The target is 50S ribosomal protein L19.

Target sequence: MAKRGHIHDFTGQEIREGDTLVYAARRGNSVRMVEAVVLRTYTENYKGRVLPMLKVKPTGNESGWVKRATFRVETVAAEHVAVTVPAEVPAGV

Starting binder sequence: SRRENRRIVLEEIQAADRQAEADGGSLEAGYRAYFFGFVSALQRLAARGVSGRGAAHLFIRVEREQ

Backbone model:
Amino acid sequence: MAKRGHIHDFTGQEIREGDTLVYAARRGNSVRMVEAVVLRTYTENYKGRVLPMLKVKPTGNESGWVKRATFRVETVAAEHVAVTVPAEVPAGV
Amino acid sequence: SRRENRRIVLEEIQAADRQAEADGGSLEAGYRAYFFGFVSALQRLAARGVSGRGAAHLFIRVEREQ
Repeated sequence: MAKRGHIHDFTGQEIREGDTLVYAARRGNSVRMVEAVVLRTYTENYKGRVLPMLKVKPTGNESGWVKRATFRVETVAAEHVAVTVPAEVPAGV
Repeated sequence: SRRENRRIVLEEIQAADRQAEADGGSLEAGYRAYFFGFVSALQRLAARGVSGRGAAHLFIRVEREQ
């Protein structure tokens, strides 16, 4: 089994809900760097492998000429992101 | 300085452009090249005392300006 409850980014940093991270995404005909906040972590079973996955909400800070009008929750693989701002421990923990 | 931090980011973006083209110019090659360039920039800027938030904002800003 993959590490239970412990999901890491490309550089080996642990990923938690509330972290801010960056990944590369397709926007039209180009690659754009997208900043997003982690909403959920989960795992997915794909061809017998446990794949760490994330649901993220883009912050609106992203590259590219044309700004998009709406920012939907997106799904990305944990191994394709880099954490930039680790979340503080929530007060409710 | 801020000028040096911007130069590092620009260098990494330009290197990513060259790498993506060398790898065939596909969108997939671009994903890898720019993501790796971002990680490299993050690490180099961290060595200079720049926070991850600061590095991400600078990289995205410089890339947007290109």

All structures and outcomes described here are computed predictions, and none has been tested in the lab.

The first variant is R64Y, in the binder's third helix, where Arg64 hydrogen-bonds to the target's Asn61 and the backbone of its Glu62. Predicted affinity decreases sharply from that of the starting design, and the binder has no reliable placement on the target. Tyrosine probably cannot reproduce the hydrogen bonds that a long, flexible arginine offers this loop.

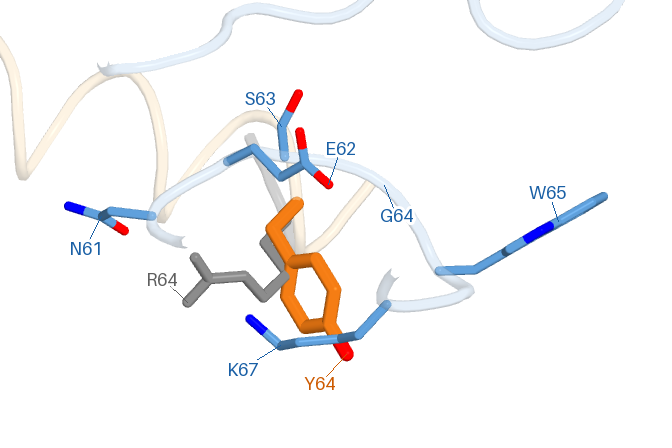
R64Y beside target residues Asn61, Glu62 and Trp65, with the old side chain in gray, the new one in orange and the target's residues in blue. Throughout, dashed lines are the polar contacts of just the one model drawn; the text goes by what most predictions agree on, which may be fewer bonds.

Next door, E63M replaces a binder glutamate that rests against the target's Ser63 and hydrogen-bonds to it. The substitution is computed to be favorable, and this variant becomes the running best. Met63 gives up the hydrogen bond but stays against the target's Ser63 and also reaches its Met33, while binder Arg64 gains contact with that serine. Nonpolar packing on Met33 seems to be worth more than the polar interaction it replaces.

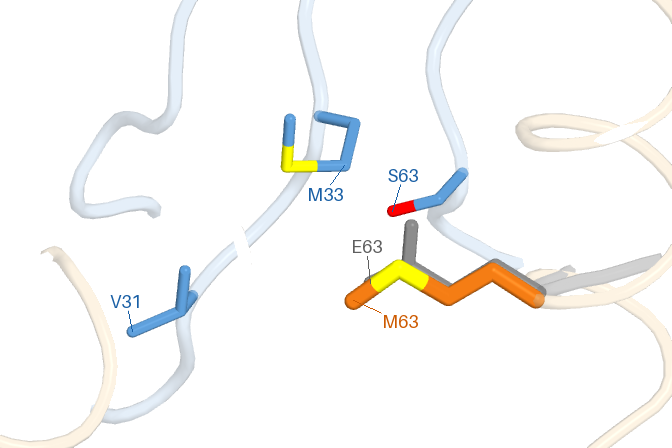
E63M with the target's Val31, Met33 and Ser63.

F38Y adds a hydroxyl to Phe38 in the binder's second helix, a ring that lies on target strand residues Val22, Met33, Ala82 and Thr84. This is predicted to be severely damaging. No dependable bound arrangement emerges, perhaps because the largely nonpolar patch has neither room nor a good partner for the hydroxyl.

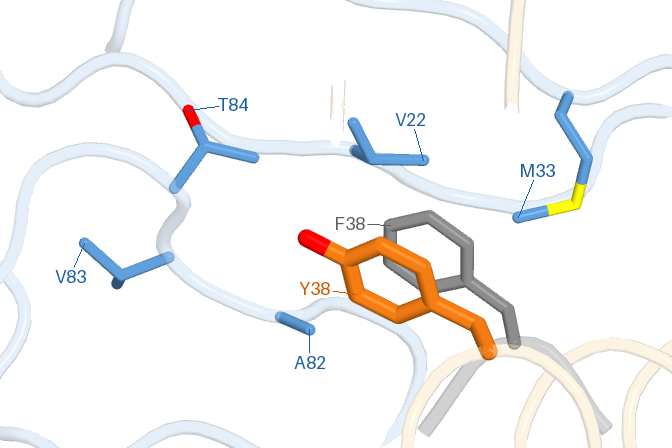
F38Y among the target's Val22, Met33, Ala82 and Thr84.

In the third helix, G52T gives a side chain to binder Gly52, which only grazes the target's Thr84. Predicted affinity is essentially unchanged, and the running best keeps its glycine. Thr52 does settle against Thr84, and binder Tyr31 and Phe36 pick up the target's Ala24 and His80, respectively. These extra contacts apparently add little.

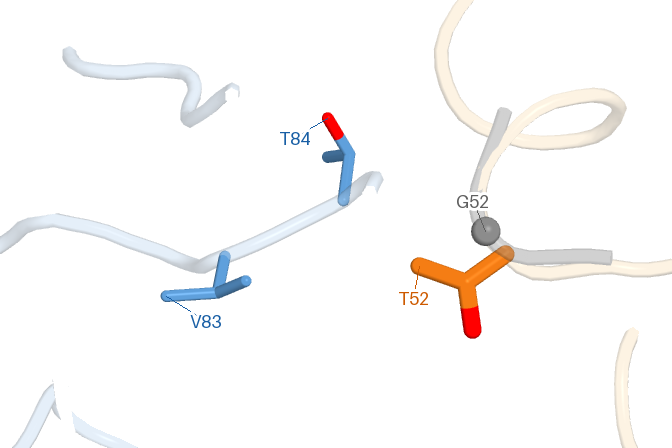
G52T next to target residues Val83 and Thr84.

I60H puts a histidine in place of binder Ile60, which leans from the third helix onto the target loop of Asn61, Glu62 and Ser63. The substitution is predicted to destabilize the complex greatly, leaving the binder's position uncertain. A polar ring may be a poor replacement for hydrocarbon at a site that the target partly shields from water.

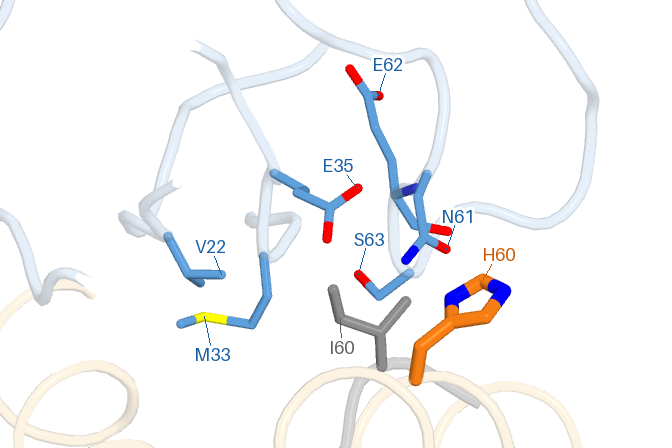
I60H, laid onto the earlier design's pose, with the target's Met33, Asn61, Glu62 and Ser63.

One helical turn earlier, H57K changes the binder histidine that hydrogen-bonds to the target's Glu35. The result is a steep decrease in predicted affinity, with no well-defined complex. Lysine looks like a natural partner for glutamate, but the length and hydrogen-bond geometry of histidine may matter more here than a full positive charge.

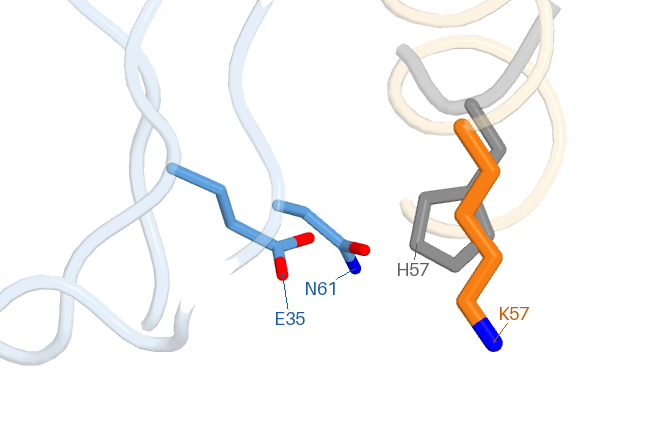
H57K near the target's Glu35 and Asn61.

F59L exchanges the ring of binder Phe59, which touches the target's Met33 from the third helix, for a smaller leucine. This is computed to be highly unfavorable. Leu59 makes no lasting contact with the target, and binder Phe38 loses the target's Ala82 and Thr84. The target's Asn61 now hydrogen-bonds to binder His57 instead of Arg64. Leucine probably falls short of Met33, allowing the surrounding interface to shift.

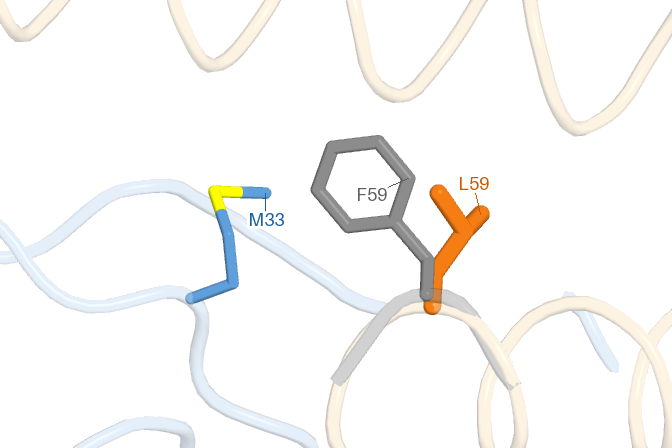
F59L and the target's Met33.

R64I returns to binder Arg64, which in the running best hydrogen-bonds to the target's Asn61 and Glu62 backbone and lies against its Ser63 and Trp65. Predicted affinity decreases by a wide margin, and the binder cannot be placed with confidence. Short, branched isoleucine has no side-chain donors, which likely leaves the loop without its partner.

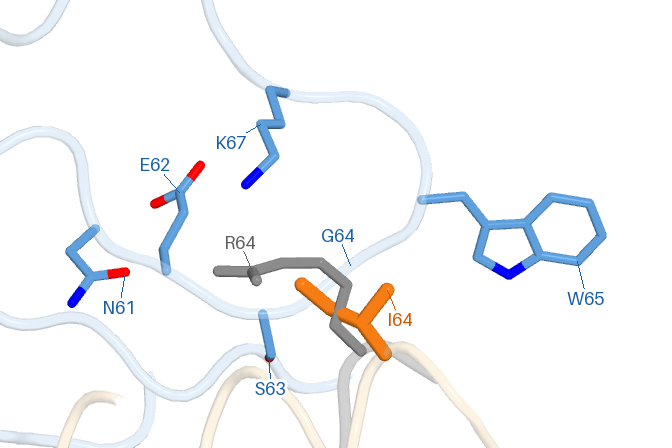
R64I alongside the target segment from Asn61 to Trp65.

F35S puts a serine in the second helix at binder Phe35, whose ring meets the target's Phe10, Tyr23, His80, Val81 and Ala82. The substitution is predicted to be very damaging. Ser35 merely brushes the target's Ala24, and binder Tyr31 trades contact with the target's Arg26 for Ala24. So small and polar a residue presumably leaves the ring's pocket mostly empty.

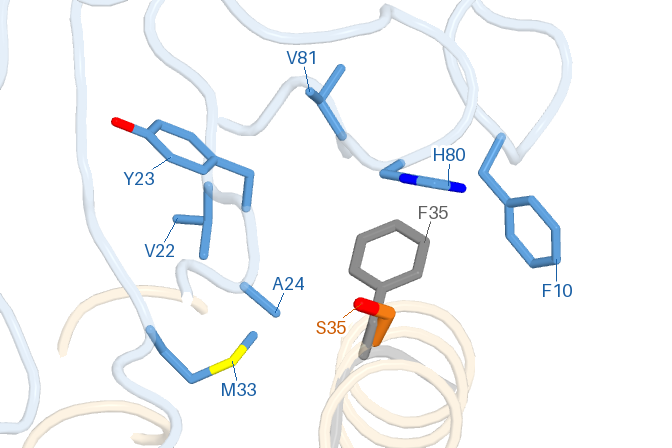
F35S with target residues Phe10, Tyr23, Ala24, His80 and Val81.

I60V trims one carbon from binder Ile60, the residue against the target's Asn61, Glu62 and Ser63. It is computed to be strongly unfavorable, and no convincing binding mode remains. Valine is also nonpolar and branched, so the position seems to need enough bulk as well as hydrophobic character.

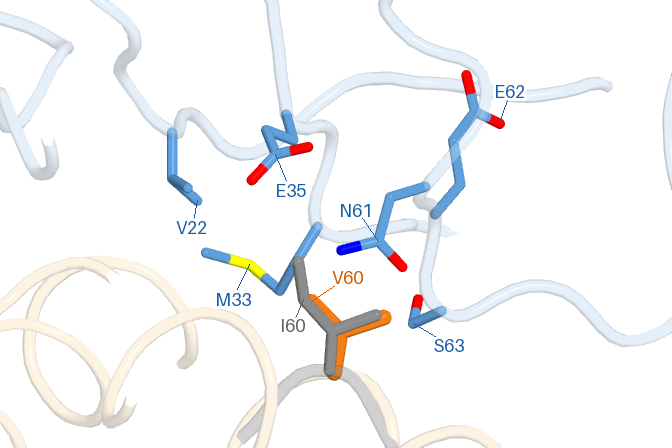
I60V, superimposed on the earlier design's pose, near the target's Asn61, Glu62 and Ser63.

With F38E, a glutamate replaces the binder ring that covers the target's Val22, Met33, Ala82 and Thr84. The complex is predicted to be much less stable, and its geometry is left unresolved. The likely cost is twofold: aromatic packing disappears, and a charge would have to be buried against mostly nonpolar side chains.

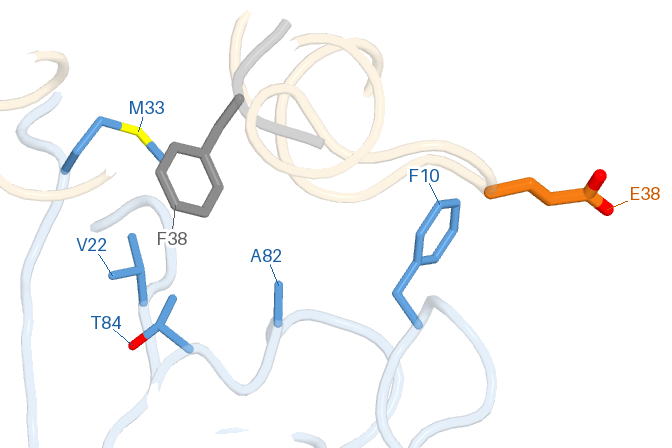
F38E, laid onto the earlier design's pose, with the target's Val22, Met33, Ala82 and Thr84.

V39M lengthens binder Val39, a second-helix residue in contact with the target's Phe10. Predicted affinity decreases heavily, with no trustworthy structure of the complex. Both side chains are hydrophobic, which suggests a problem of shape: methionine may be too long for the space beside Phe10.

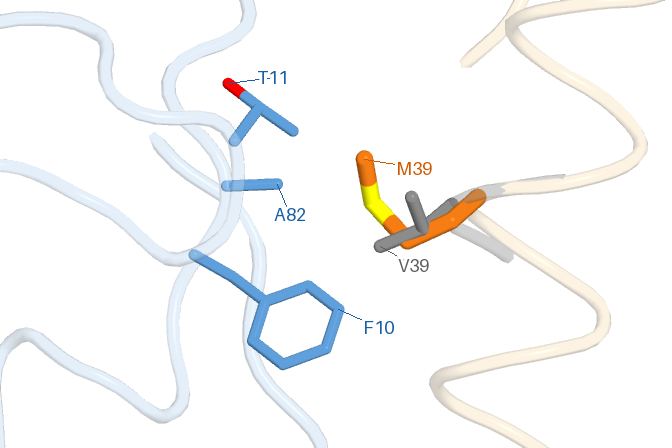
V39M beside the target's Phe10, Thr11 and Ala82.

G37A adds a methyl group to binder Gly37, which sits in the second helix and has no regular contact with the target. The substitution is predicted to be highly damaging, and the binder no longer docks in a definite way. Target contacts do not explain this, though the methyl might crowd the binder's own core.

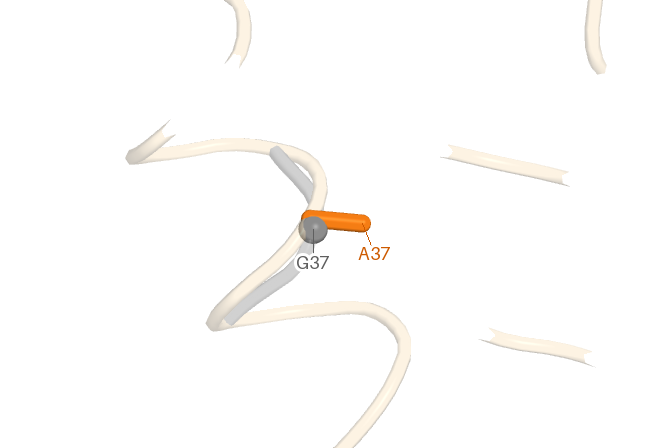
G37A, with no target residue close enough to be drawn.

R64Y is now made in the design carrying Met63, where binder Arg64 touches the target's Ser63 and Trp65 in addition to hydrogen-bonding with its Asn61 and Glu62. Once again tyrosine is computed to be very unfavorable, with no reliable bound position. The neighboring methionine apparently cannot make up for the arginine's interactions with the loop.

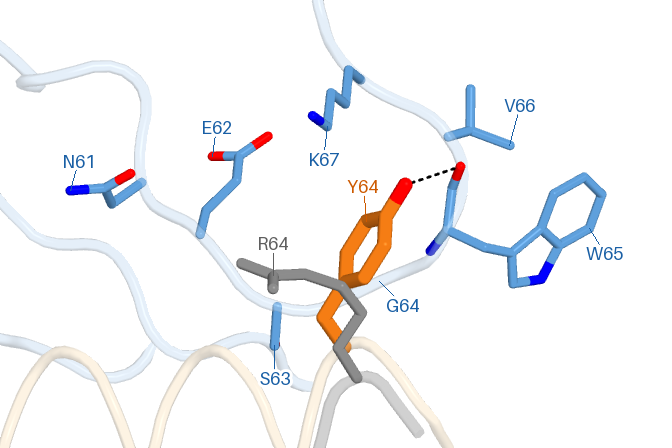
R64Y in the Met63 binder, with target residues Asn61 through Lys67.

F36W enlarges the ring of binder Phe36, which rests on the target's Phe10 from the second helix. A large decrease in predicted affinity follows. The modelled complex is too uncertain to show new contacts, but tryptophan's fused rings may simply not fit where phenylalanine does.

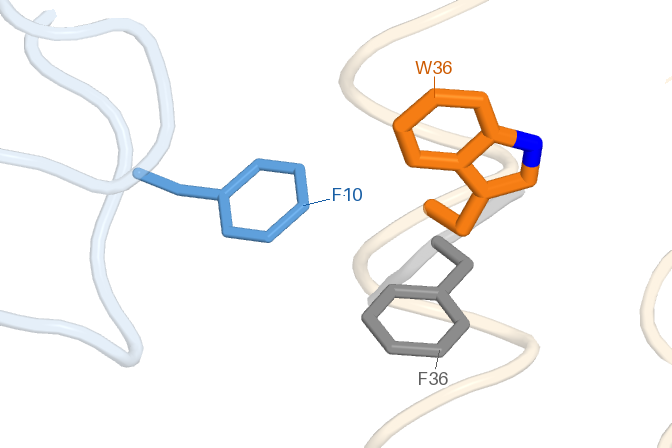
F36W and the target's Phe10.

G54D introduces an aspartate near the start of the binder's third helix, at a glycine with no persistent target contact. This is predicted to be advantageous, and it joins E63M in the running best. Asp54 also stays clear of the target, so the contacts offer no explanation. It may steady the helix, since aspartate is less flexible than glycine and a negative charge often suits a helix's amino end.

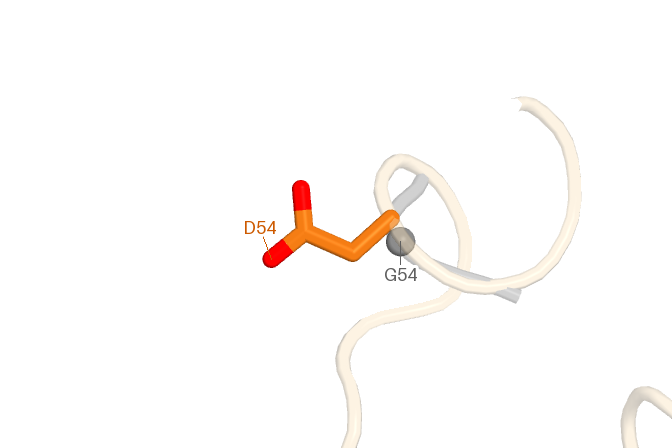
G54D, with no target residue near enough to appear.

Y31M replaces binder Tyr31, which lies against the target's Ala25, Arg26 and Val31 from the second helix. Predicted affinity increases, and the substitution is carried forward. Met31 keeps Ala25 and Val31 but exchanges Arg26 for the target's Ala24, while binder Leu27 gains the target's Asn29. A flexible, nonpolar chain probably follows this surface of small hydrophobic residues more closely than a rigid ring does.

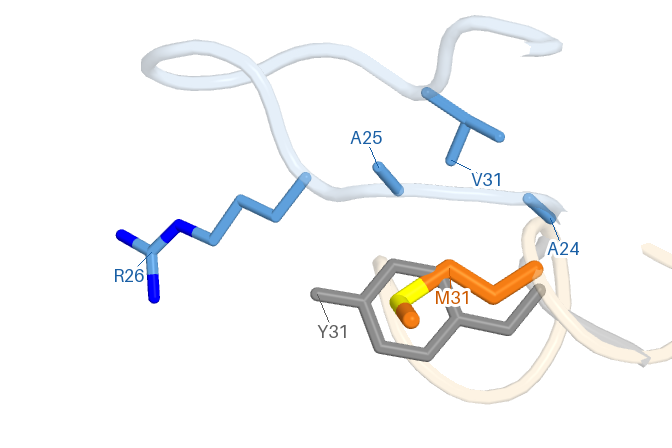
Y31M with the target's Ala24, Ala25, Arg26 and Val31.

F35W places a larger aromatic at binder Phe35, amid the target's Phe10, Tyr23, His80, Val81 and Ala82. It is predicted to destabilize the complex severely. Trp35 touches all the same residues, but binder Phe38 loses the target's Ala82 and Thr84. The bigger ring may keep its own contacts by wedging its neighbor away from the surface.

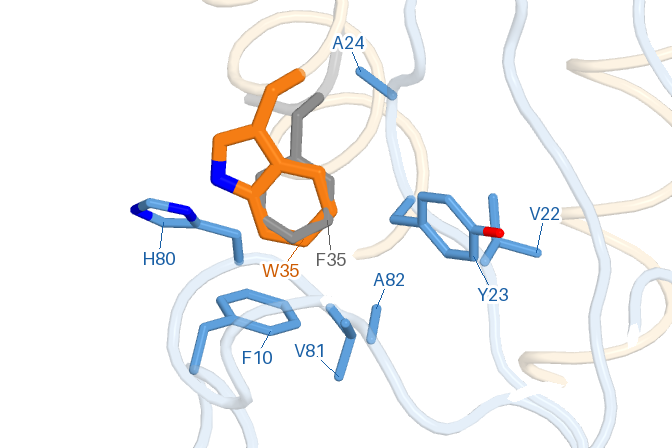
F35W among the target's Phe10, Tyr23, His80, Val81 and Ala82.

I60F brings a phenylalanine to binder position 60, where isoleucine meets the target's Asn61, Glu62 and Ser63. The substitution is predicted to be tolerated, with no clear gain or loss, so the running best retains Ile60. Phe60 keeps the loop contacts and extends to the target's Val22, Met33 and Glu35. Meanwhile, binder Ala56 loses the target's Thr84, and binder Leu27 moves from the target's Asn29 to its Val31. These shifts may offset the added packing.

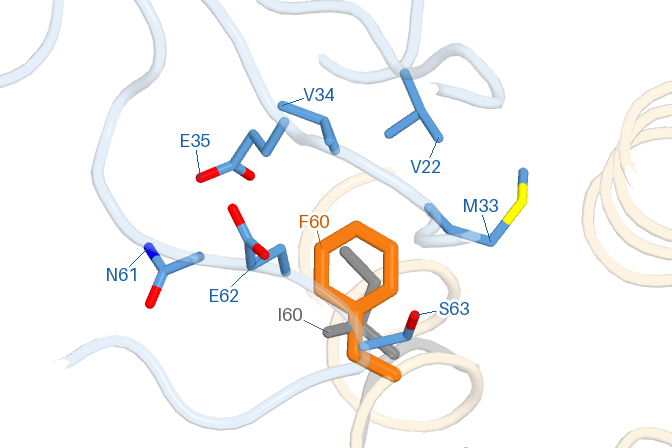
I60F with target residues Val22, Met33, Glu35 and Asn61 through Ser63.

The best design overall is Y31M/G54D/E63M. Its predicted affinity is far higher than that of the starting design, and its interface is modelled with confidence.

Final binder sequence: SRRENRRIVLEEIQAADRQAEADGGSLEAGMRAYFFGFVSALQRLAARGVSGRDAAHLFIRVMREQ

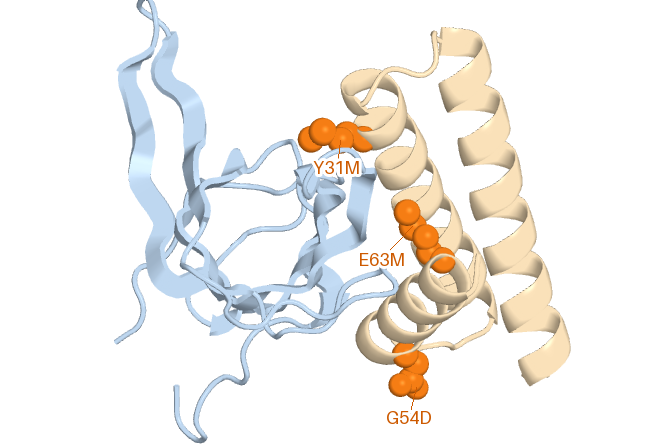
The whole final complex, with the target in pale blue, the binder in pale orange and the Y31M/G54D/E63M side chains as orange spheres.

Against this target, the predictions favor a binder with closely fitted hydrophobic side chains at the center of its interface. Binder Phe35 fills the site around the target's Phe10, Tyr23 and Val81, binder Phe38 covers its Val22, Met33, Ala82 and Thr84, and binder Phe59 reaches its Met33. Phenylalanine is preferred to every alternative tried at these positions, and the binder's Phe36 and Val39 suit the target's Phe10 better than their larger replacements do. Methionine is favored at binder positions 31 and 63, where it can reach nonpolar strand residues, while position 60 calls for a sizable nonpolar side chain such as isoleucine or phenylalanine.

The polar contacts to preserve are binder His57 with the target's Glu35 and binder Arg64 with the target's Asn61 and Glu62 backbone. Away from the interface, the predictions favor glycine at binder position 37 and aspartate at 54. They argue against putting polar groups at binder positions 35, 38 and 60, shortening the side chains at 59 and 60, and using tryptophan at 35 or 36.